The target is a helix-hairpin-helix domain-containing protein from Bacillaceae.

Target sequence: MSSNPKLPLTQNEKTKLRKAKVKISEVHTLSTEQLAQMLNIPDERARTVKGLAEFQTVPSIGYKLAEKLVCRLNIYTLKEIKDKNGADLFDDLEQHLGVWTDGCVLFSP

Starting nanobody, numbered sequentially along the chain: QVQLQESGGGLVQPGGSLRLSCAASGTDISTNNMGWYRQAPGKERELVASILYNGGALYAESVEGRFTISRDNVKNTLYLQMNSLKPEDTAMYYCRDMKTDSWGQGTQVTVSS

Structure prediction before any mutation:
Amino acid sequence: MSSNPKLPLTQNEKTKLRKAKVKISEVHTLSTEQLAQMLNIPDERARTVKGLAEFQTVPSIGYKLAEKLVCRLNIYTLKEIKDKNGADLFDDLEQHLGVWTDGCVLFSP
Amino acid sequence: QVQLQESGGGLVQPGGSLRLSCAASGTDISTNNMGWYRQAPGKERELVASILYNGGALYAESVEGRFTISRDNVKNTLYLQMNSLKPEDTAMYYCRDMKTDSWGQGTQVTVSS
Repeated sequence: MSSNPKLPLTQNEKTKLRKAKVKISEVHTLSTEQLAQMLNIPDERARTVKGLAEFQTVPSIGYKLAEKLVCRLNIYTLKEIKDKNGADLFDDLEQHLGVWTDGCVLFSP
Repeated sequence: QVQLQESGGGLVQPGGSLRLSCAASGTDISTNNMGWYRQAPGKERELVASILYNGGALYAESVEGRFTISRDNVKNTLYLQMNSLKPEDTAMYYCRDMKTDSWGQGTQVTVSS
């Protein structure tokens, strides 16, 4: 029914989700603190994972856009988008296109 | 309107037990992610126990094995059983419904000899 979000989880983190019986499609419902405890990861990484999951609940937002919002703009919640003017969001995205190769730490070796 | 009302705090000696309750109204907690947070003076609020939408429980390392979170879906009430209490457990304890981002007003737990 709902598509699963793409999340940059390690094998250990995937194993912890499976043991907790948390579906990847339901990760967005957990608090940052729950994710940090469940996956045994720092709060910053938990916020990133939750942000990616939350944005991908919106049909028009795929992984690539979610990654830009979280990693480039440090926008983690849909509420934050509502607080920003739509034009400002577009300007922020255009401004960061040229540095995309420096991406989110989650994908850097 | 979501309301969460904590109770069951008090003064207890080290090694003692307390059971906290969080009565909920305006929301059905049976499939919500819910949690107990605590805040000691001068410290940041921390999540000490939570129950997932699927019924699974998570605990902070400092309380695992001593605290048990549960809920009663008939009474729409969240519980925290606290055993083997230590002075460092002294804090204001808050109930949170994470689906609605609602908080109770808190109940004080004081562990002192």

All structures and binding outcomes here are computed predictions, not measurements.

Round 1 takes the starting nanobody as the reference and mutates methionine 34 to phenylalanine, leucine 58 to methionine and tyrosine 59 to arginine. Leu58, in CDR2, rests against the target's Gln34 and Met38, while Met34 and Tyr59 only graze its Gln34 and Gln37, respectively. According to the structural model, these mutations greatly decrease binding. No reliable complex emerges. Position 34 usually points into a nanobody's core, so a rigid ring there may disturb CDR1.

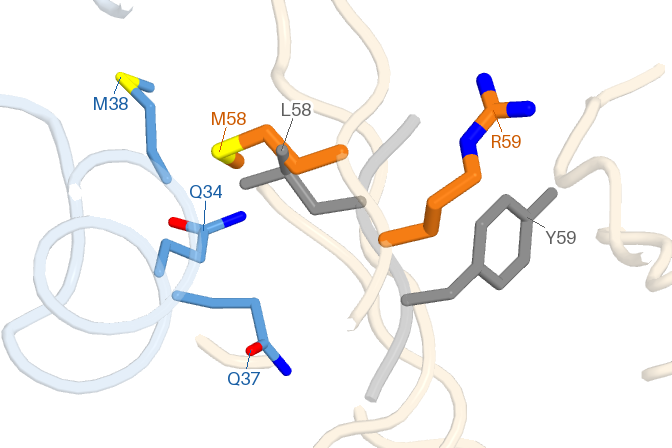
Leucine 58 to methionine and tyrosine 59 to arginine near the target's Gln34, Gln37 and Met38, with old side chains gray, new ones orange and target residues blue. Throughout, dashed lines are the polar contacts of just the one model drawn; only those that persist from model to model count as bonds in the text.

Round 2 changes tyrosine 53 to lysine and glycine 56 to asparagine, both in CDR2. Tyr53 lies against the target's Val22, Glu26 and Leu30 and hydrogen-bonds to its Lys23 backbone, while Gly56 makes no lasting contact. With the binder so modified, its predicted affinity falls steeply. The model cannot place it with confidence. Losing the ring's packing or the glycine's flexibility could be responsible.

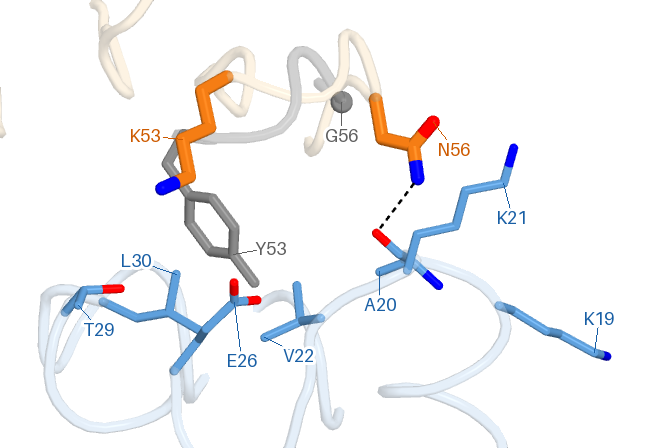
Tyrosine 53 to lysine and glycine 56 to asparagine, with target residues including Ala20, Val22, Glu26 and Leu30.

Round 3 mutates methionine 34 to glutamine and tyrosine 59 to glutamate. Both original residues only skim the target, at its Gln34 and Gln37. The model says the pair severely weakens the interface. No dependable binding mode remains, and such faint contacts do not explain why.

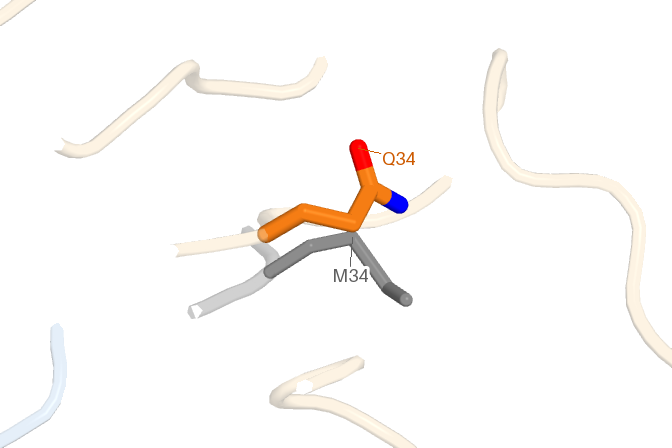
Methionine 34 to glutamine, with no target residue close enough to draw.

Round 4 combines glycine 56 to tryptophan, leucine 58 to methionine and methionine 98 to glutamate. Gly56 has no stable contact, Leu58 leans on the target's Gln34 and Met38, and Met98, in CDR3, lies against its Ser31 and Gln34. Placed in the reference, these mutations shift predicted binding favorably, and this design becomes the reference.

Trp56 covers the target's helical Lys19 and Ala20, and Met58 extends its reach to the target's Gln37. Glu98 keeps the old packing and hydrogen-bonds to the target's Ser31, though it sits near the like-charged Glu33. The binder's Met34 backbone, Ser50 and Tyr53 gain hydrogen bonds to the target's Gln34, Gln37 and Glu26, respectively, while its Asn33 and Leu47 lose some contacts. Added buried surface and polar pairing plausibly explain the gain, but no mutation can be credited alone.

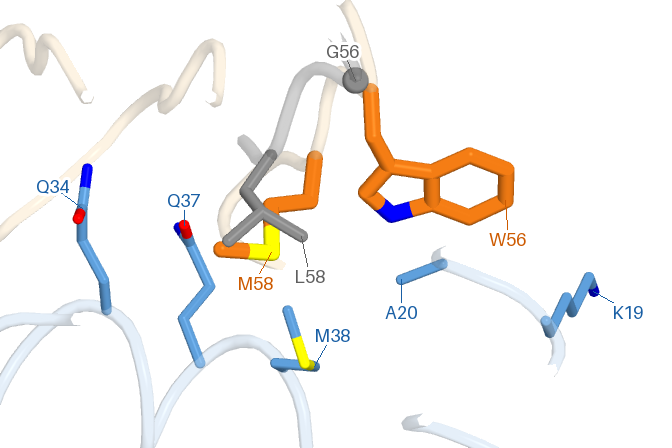
Glycine 56 to tryptophan and leucine 58 to methionine, with the target's Lys19, Ala20, Gln34, Gln37 and Met38.

Round 5 changes tyrosine 53 to asparagine, tyrosine 59 to phenylalanine and glutamate 98 to tyrosine. Tyr53 bonds to and packs against the target's Glu26, Tyr59 brushes its Gln37, and Glu98 bonds to its Ser31. According to the structural model, binding decreases sharply. Asn53 makes no lasting contact, Phe59 stays marginal, and Tyr98 packs without the hydrogen bond. The binder's Met34 and Ser50 also lose their bonds to the target's Gln34, so a thinner polar network is a likely cause.

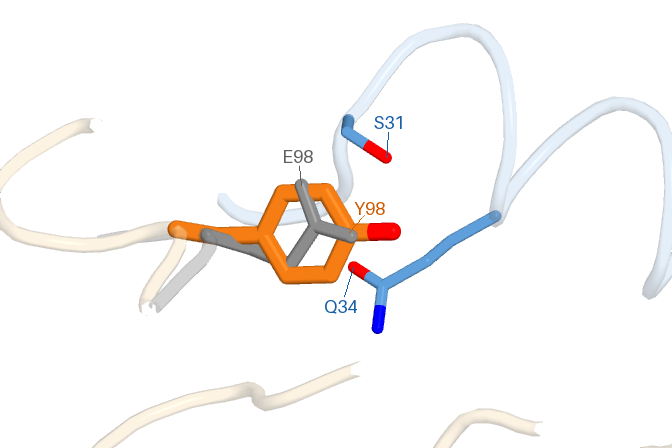
Glutamate 98 to tyrosine, beside the target's Ser31 and Gln34.

Round 6 mutates asparagine 54 to leucine and methionine 58 to glycine. Asn54 hydrogen-bonds to the target's backbone at Ala20 and Lys21, and Met58 lies across its Gln34, Gln37 and Met38. The binder's predicted affinity drops a long way. Both new residues make only glancing contact, Trp56 slips from the target's Lys19 toward Met38, and Asn33 loses its bond to the target's Thr29 backbone. Leucine's side chain cannot hydrogen-bond and glycine has none to pack, which probably loosens CDR2.

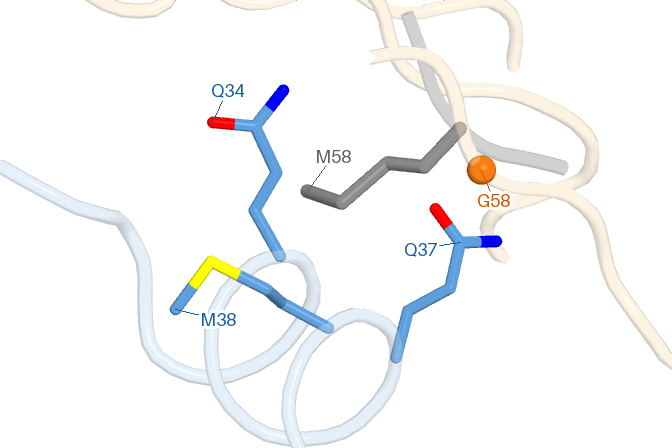
Methionine 58 to glycine, facing the target's Gln34, Gln37 and Met38.

Round 7 introduces asparagine 33 to leucine and glutamate 98 to leucine. Asn33, in CDR1, hydrogen-bonds to the target's Thr29 backbone, and Glu98 to its Ser31. The model says the interface weakens drastically. It finds no credible arrangement, perhaps because nonpolar side chains leave those target groups without partners.

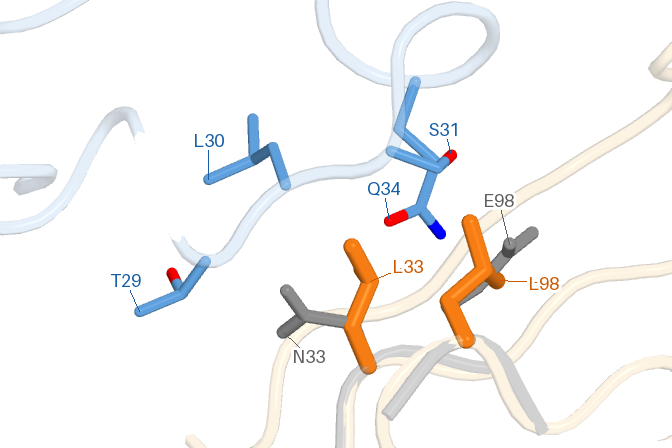
Asparagine 33 and glutamate 98, each to leucine, overlaid on the reference pose near the target's Thr29, Leu30, Ser31 and Gln34.

Round 8 changes tyrosine 53 to arginine, tyrosine 59 to arginine and glutamate 98 to serine. The old residues bond to the target's Glu26, graze its Gln37 and bond to its Ser31, respectively. Placed in the reference, the mutations leave predicted binding about where it was, and they are not kept. Arg53 forms a salt bridge with the target's Glu26, Arg59 stays peripheral, and Ser98 bonds to the target's Gln34. The binder's Tyr37 gains bonds to the target's Ser31 and Glu33, while Ser50 loses its bond to Gln37. These polar exchanges appear to balance.

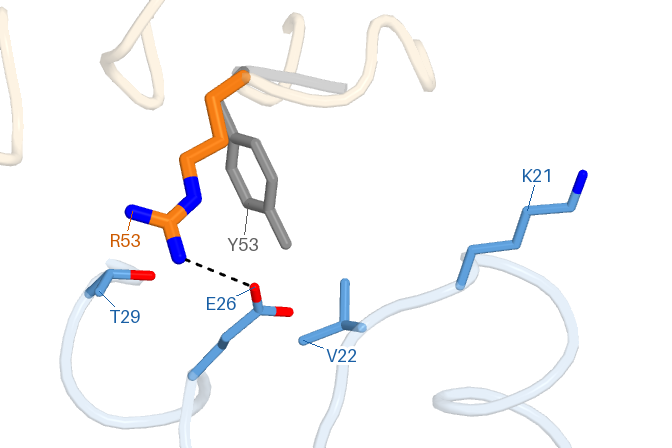
Tyrosine 53 to arginine, with the target's Lys21, Val22, Glu26 and Thr29.

Round 9 pairs tyrosine 53 to lysine with alanine 57 to threonine. Tyr53 engages the target's Glu26, and Ala57 has no regular partner. According to the structural model, binding increases, and this design becomes the reference. Neither new residue holds a steady contact, so the gain is not readily explained. The binder's Leu52 does settle against the target's Leu30, and Met58 leaves its Gln34, suggesting a small rearrangement of CDR2. Lys53 also appeared in round 2, so its effect seems to depend on its neighbors.

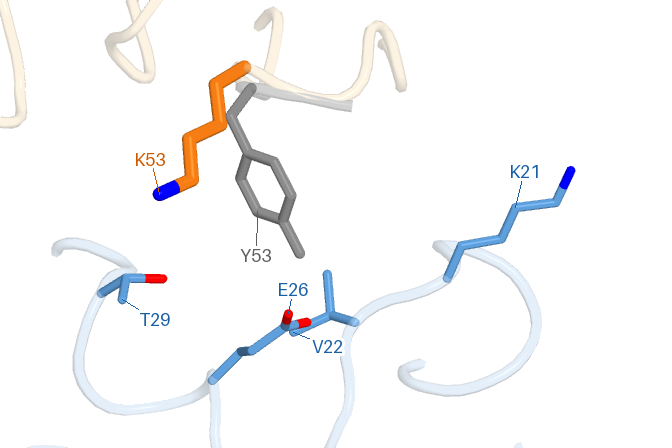
Tyrosine 53 to lysine, with the target's Lys21, Val22, Glu26 and Thr29.

Round 10 mutates asparagine 33 to isoleucine and glutamate 98 to valine, replacing the partners of the target's Thr29 backbone and Ser31. The modified binder's computed affinity falls heavily. Its placement becomes uncertain, possibly because these branched hydrocarbons can supply neither hydrogen bond.

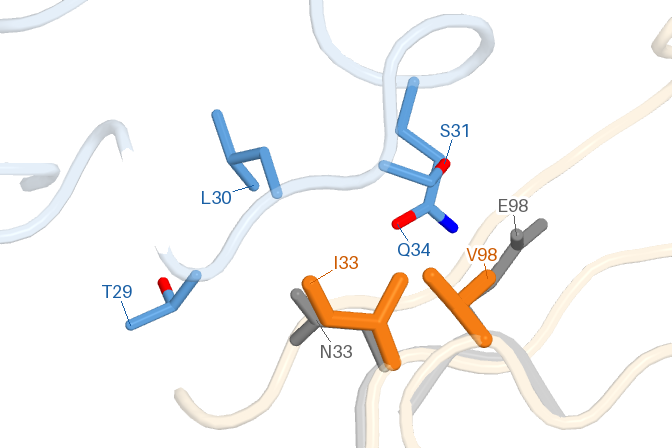
Asparagine 33 to isoleucine and glutamate 98 to valine, overlaid on the reference pose beside the target's Thr29, Leu30, Ser31 and Gln34.

Round 11 changes asparagine 33 to threonine and methionine 34 to arginine. Asn33 bonds to the target's Thr29 backbone, and Met34 uses its own backbone to bond to the target's Gln34. The model says the interface is much weaker. No trustworthy complex results. Threonine may be too short to substitute, or arginine may put a charge in the nanobody's core.

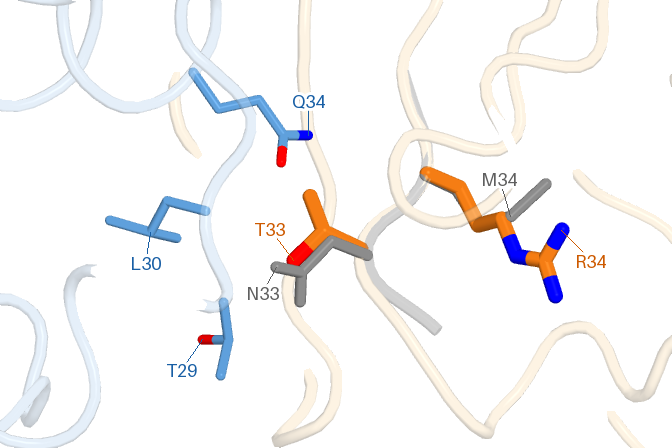
Asparagine 33 to threonine and methionine 34 to arginine, overlaid on the reference pose near the target's Thr29, Leu30 and Gln34.

Round 12 combines asparagine 33 to histidine, serine 50 to alanine and arginine 96 to tyrosine. Asn33 holds the target's Thr29 backbone, Ser50 hydrogen-bonds to its Gln34 and Gln37, and Arg96 forms a salt bridge with its Glu33. In the reference, these mutations shift predicted binding very unfavorably. The model settles on no clear pose, plausibly because the serine hydroxyl and the positive charge disappear together.

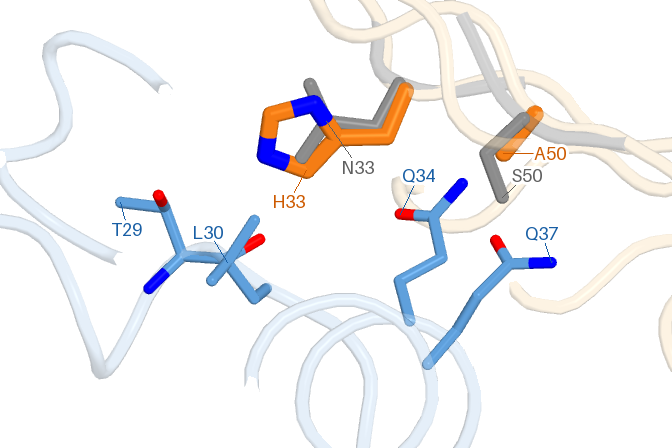
Asparagine 33 to histidine and serine 50 to alanine, overlaid on the reference pose with the target's Thr29, Leu30, Gln34 and Gln37.

Round 13 mutates asparagine 33 to tyrosine, tryptophan 56 to isoleucine and glutamate 98 to histidine. Trp56 covers the target's Lys19 and Ala20, while Asn33 and Glu98 bond to its Thr29 and Ser31. According to the structural model, binding decreases greatly. No convincing complex forms. The new rings may crowd the interface, and isoleucine offers less surface than tryptophan.

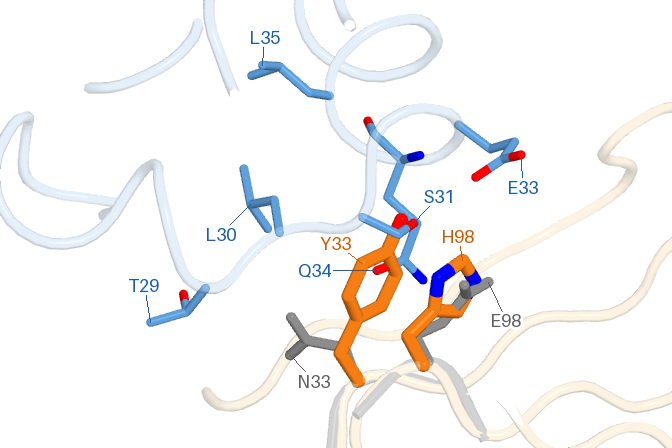
Asparagine 33 to tyrosine and glutamate 98 to histidine, overlaid on the reference pose with target residues including Thr29, Ser31, Glu33 and Gln34.

Round 14 changes methionine 58 to valine and arginine 96 to histidine. Met58 rests on the target's Gln37 and Met38, and Arg96 pairs with its Glu33. The binder's predicted affinity plunges. Its position is unresolved. Both replacements are shorter and histidine is mostly uncharged, so the packing and the salt bridge may both be lost.

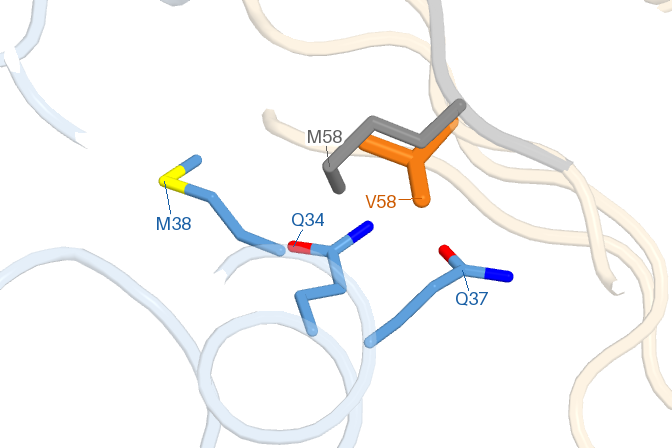
Methionine 58 to valine, overlaid on the reference pose facing the target's Gln34, Gln37 and Met38.

Round 15 introduces asparagine 54 to serine and glutamate 98 to proline. Asn54 bonds to the target's Ala20 and Lys21 backbone, and Glu98 to its Ser31. The model says these mutations weaken the interface. Ser54 only skims its former partners, and Pro98 touches the target's Ser31 without a hydrogen bond. Asn33 gains contacts, but Met34 and Ser50 lose bonds to the target's Gln34 and Gln37, respectively. Serine is probably too short to replace the amide.

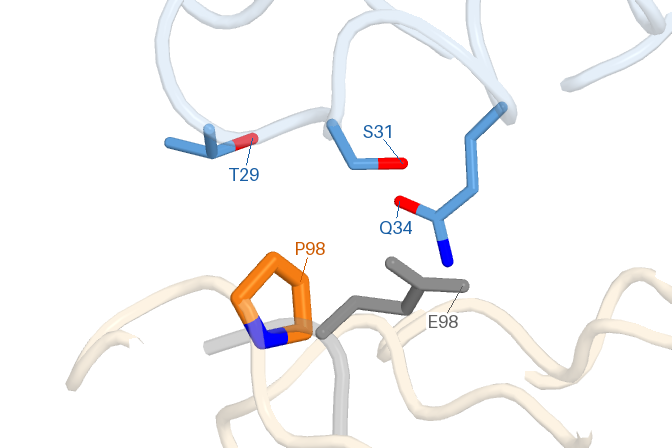
Glutamate 98 to proline, near the target's Thr29, Ser31 and Gln34.

Round 16 mutates asparagine 33 to phenylalanine, arginine 96 to tyrosine and glutamate 98 to leucine. The originals make polar links to the target's Thr29, Glu33 and Ser31, respectively. Placed in the reference, the mutations shift computed binding far downward. No reliable pose survives, suggesting that hydrophobic bulk cannot stand in for these links.

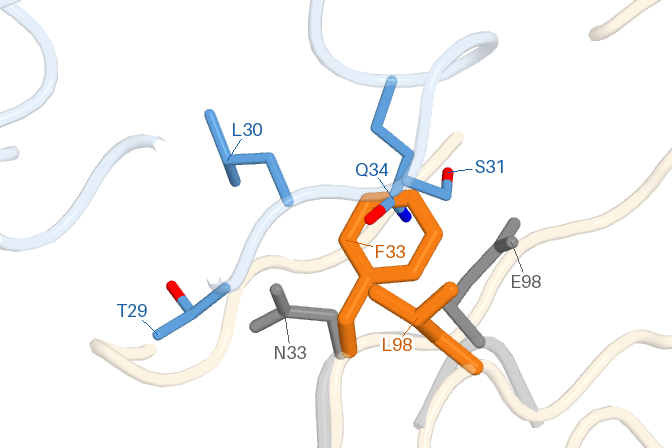
Asparagine 33 to phenylalanine and glutamate 98 to leucine, overlaid on the reference pose beside the target's Thr29, Leu30, Ser31 and Gln34.

Round 17 changes asparagine 33 to tryptophan and asparagine 54 to isoleucine. Both asparagines hydrogen-bond to the target's backbone, Asn33 at Thr29 and Asn54 at Ala20 and Lys21. According to the structural model, binding decreases steeply. The binder cannot be confidently placed. Tryptophan is probably too bulky, and isoleucine has no polar group to offer.

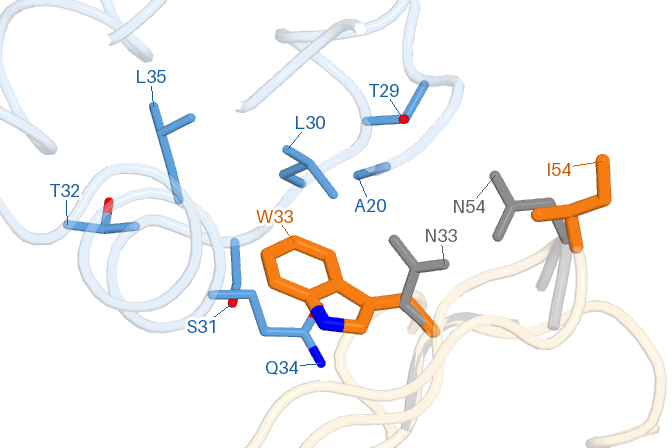
Asparagine 33 to tryptophan and asparagine 54 to isoleucine, overlaid on the reference pose with target residues including Ala20, Thr29, Leu30 and Gln34.

The best design is the reference from round 9, carrying Lys53, Trp56, Thr57, Met58 and Glu98. Its modelled interface is confident, and it is predicted to bind far better than the starting nanobody.

Final sequence: QVQLQESGGGLVQPGGSLRLSCAASGTDISTNNMGWYRQAPGKERELVASILKNGWTMYAESVEGRFTISRDNVKNTLYLQMNSLKPEDTAMYYCRDEKTDSWGQGTQVTVSS

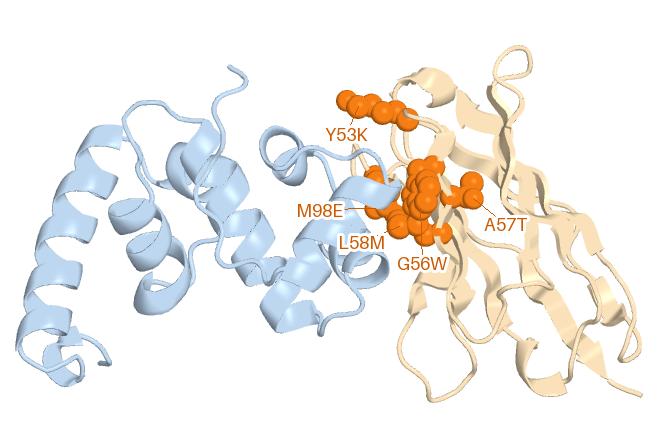
The whole final complex, with the target pale blue, the binder pale orange and side chains that differ from the start as orange spheres.

The predictions favor a binder that meets this target with well-placed polar groups. Compact amides at Asn33 and Asn54 bond to the target's backbone at Thr29 and at Ala20 and Lys21. Ser50 offers a small hydroxyl to the target's helical Gln34 and Gln37, and Arg96 offers a long, positive side chain to its Glu33. Position 98 does best with a hydrogen-bonding residue, either glutamate or, in one combination, serine.

Around these, the predictions favor packing from a broad ring at Trp56 on the target's Lys19 and Ala20, a long, flexible Met58 on its Gln37 and Met38, and Leu52 on its Leu30. The binder's framework Tyr37 and Leu47 rest on the helix around the target's Glu33. Position 53 can accommodate lysine or arginine, given suitable neighbors.

The changes to avoid are replacing Asn33, Asn54, Ser50, Arg96 or the probably structural Met34, shortening Trp56 or Met58, and making position 98 nonpolar or aromatic. Every such variant is predicted to bind worse, although each carries other mutations, so the blame on any one position remains an inference.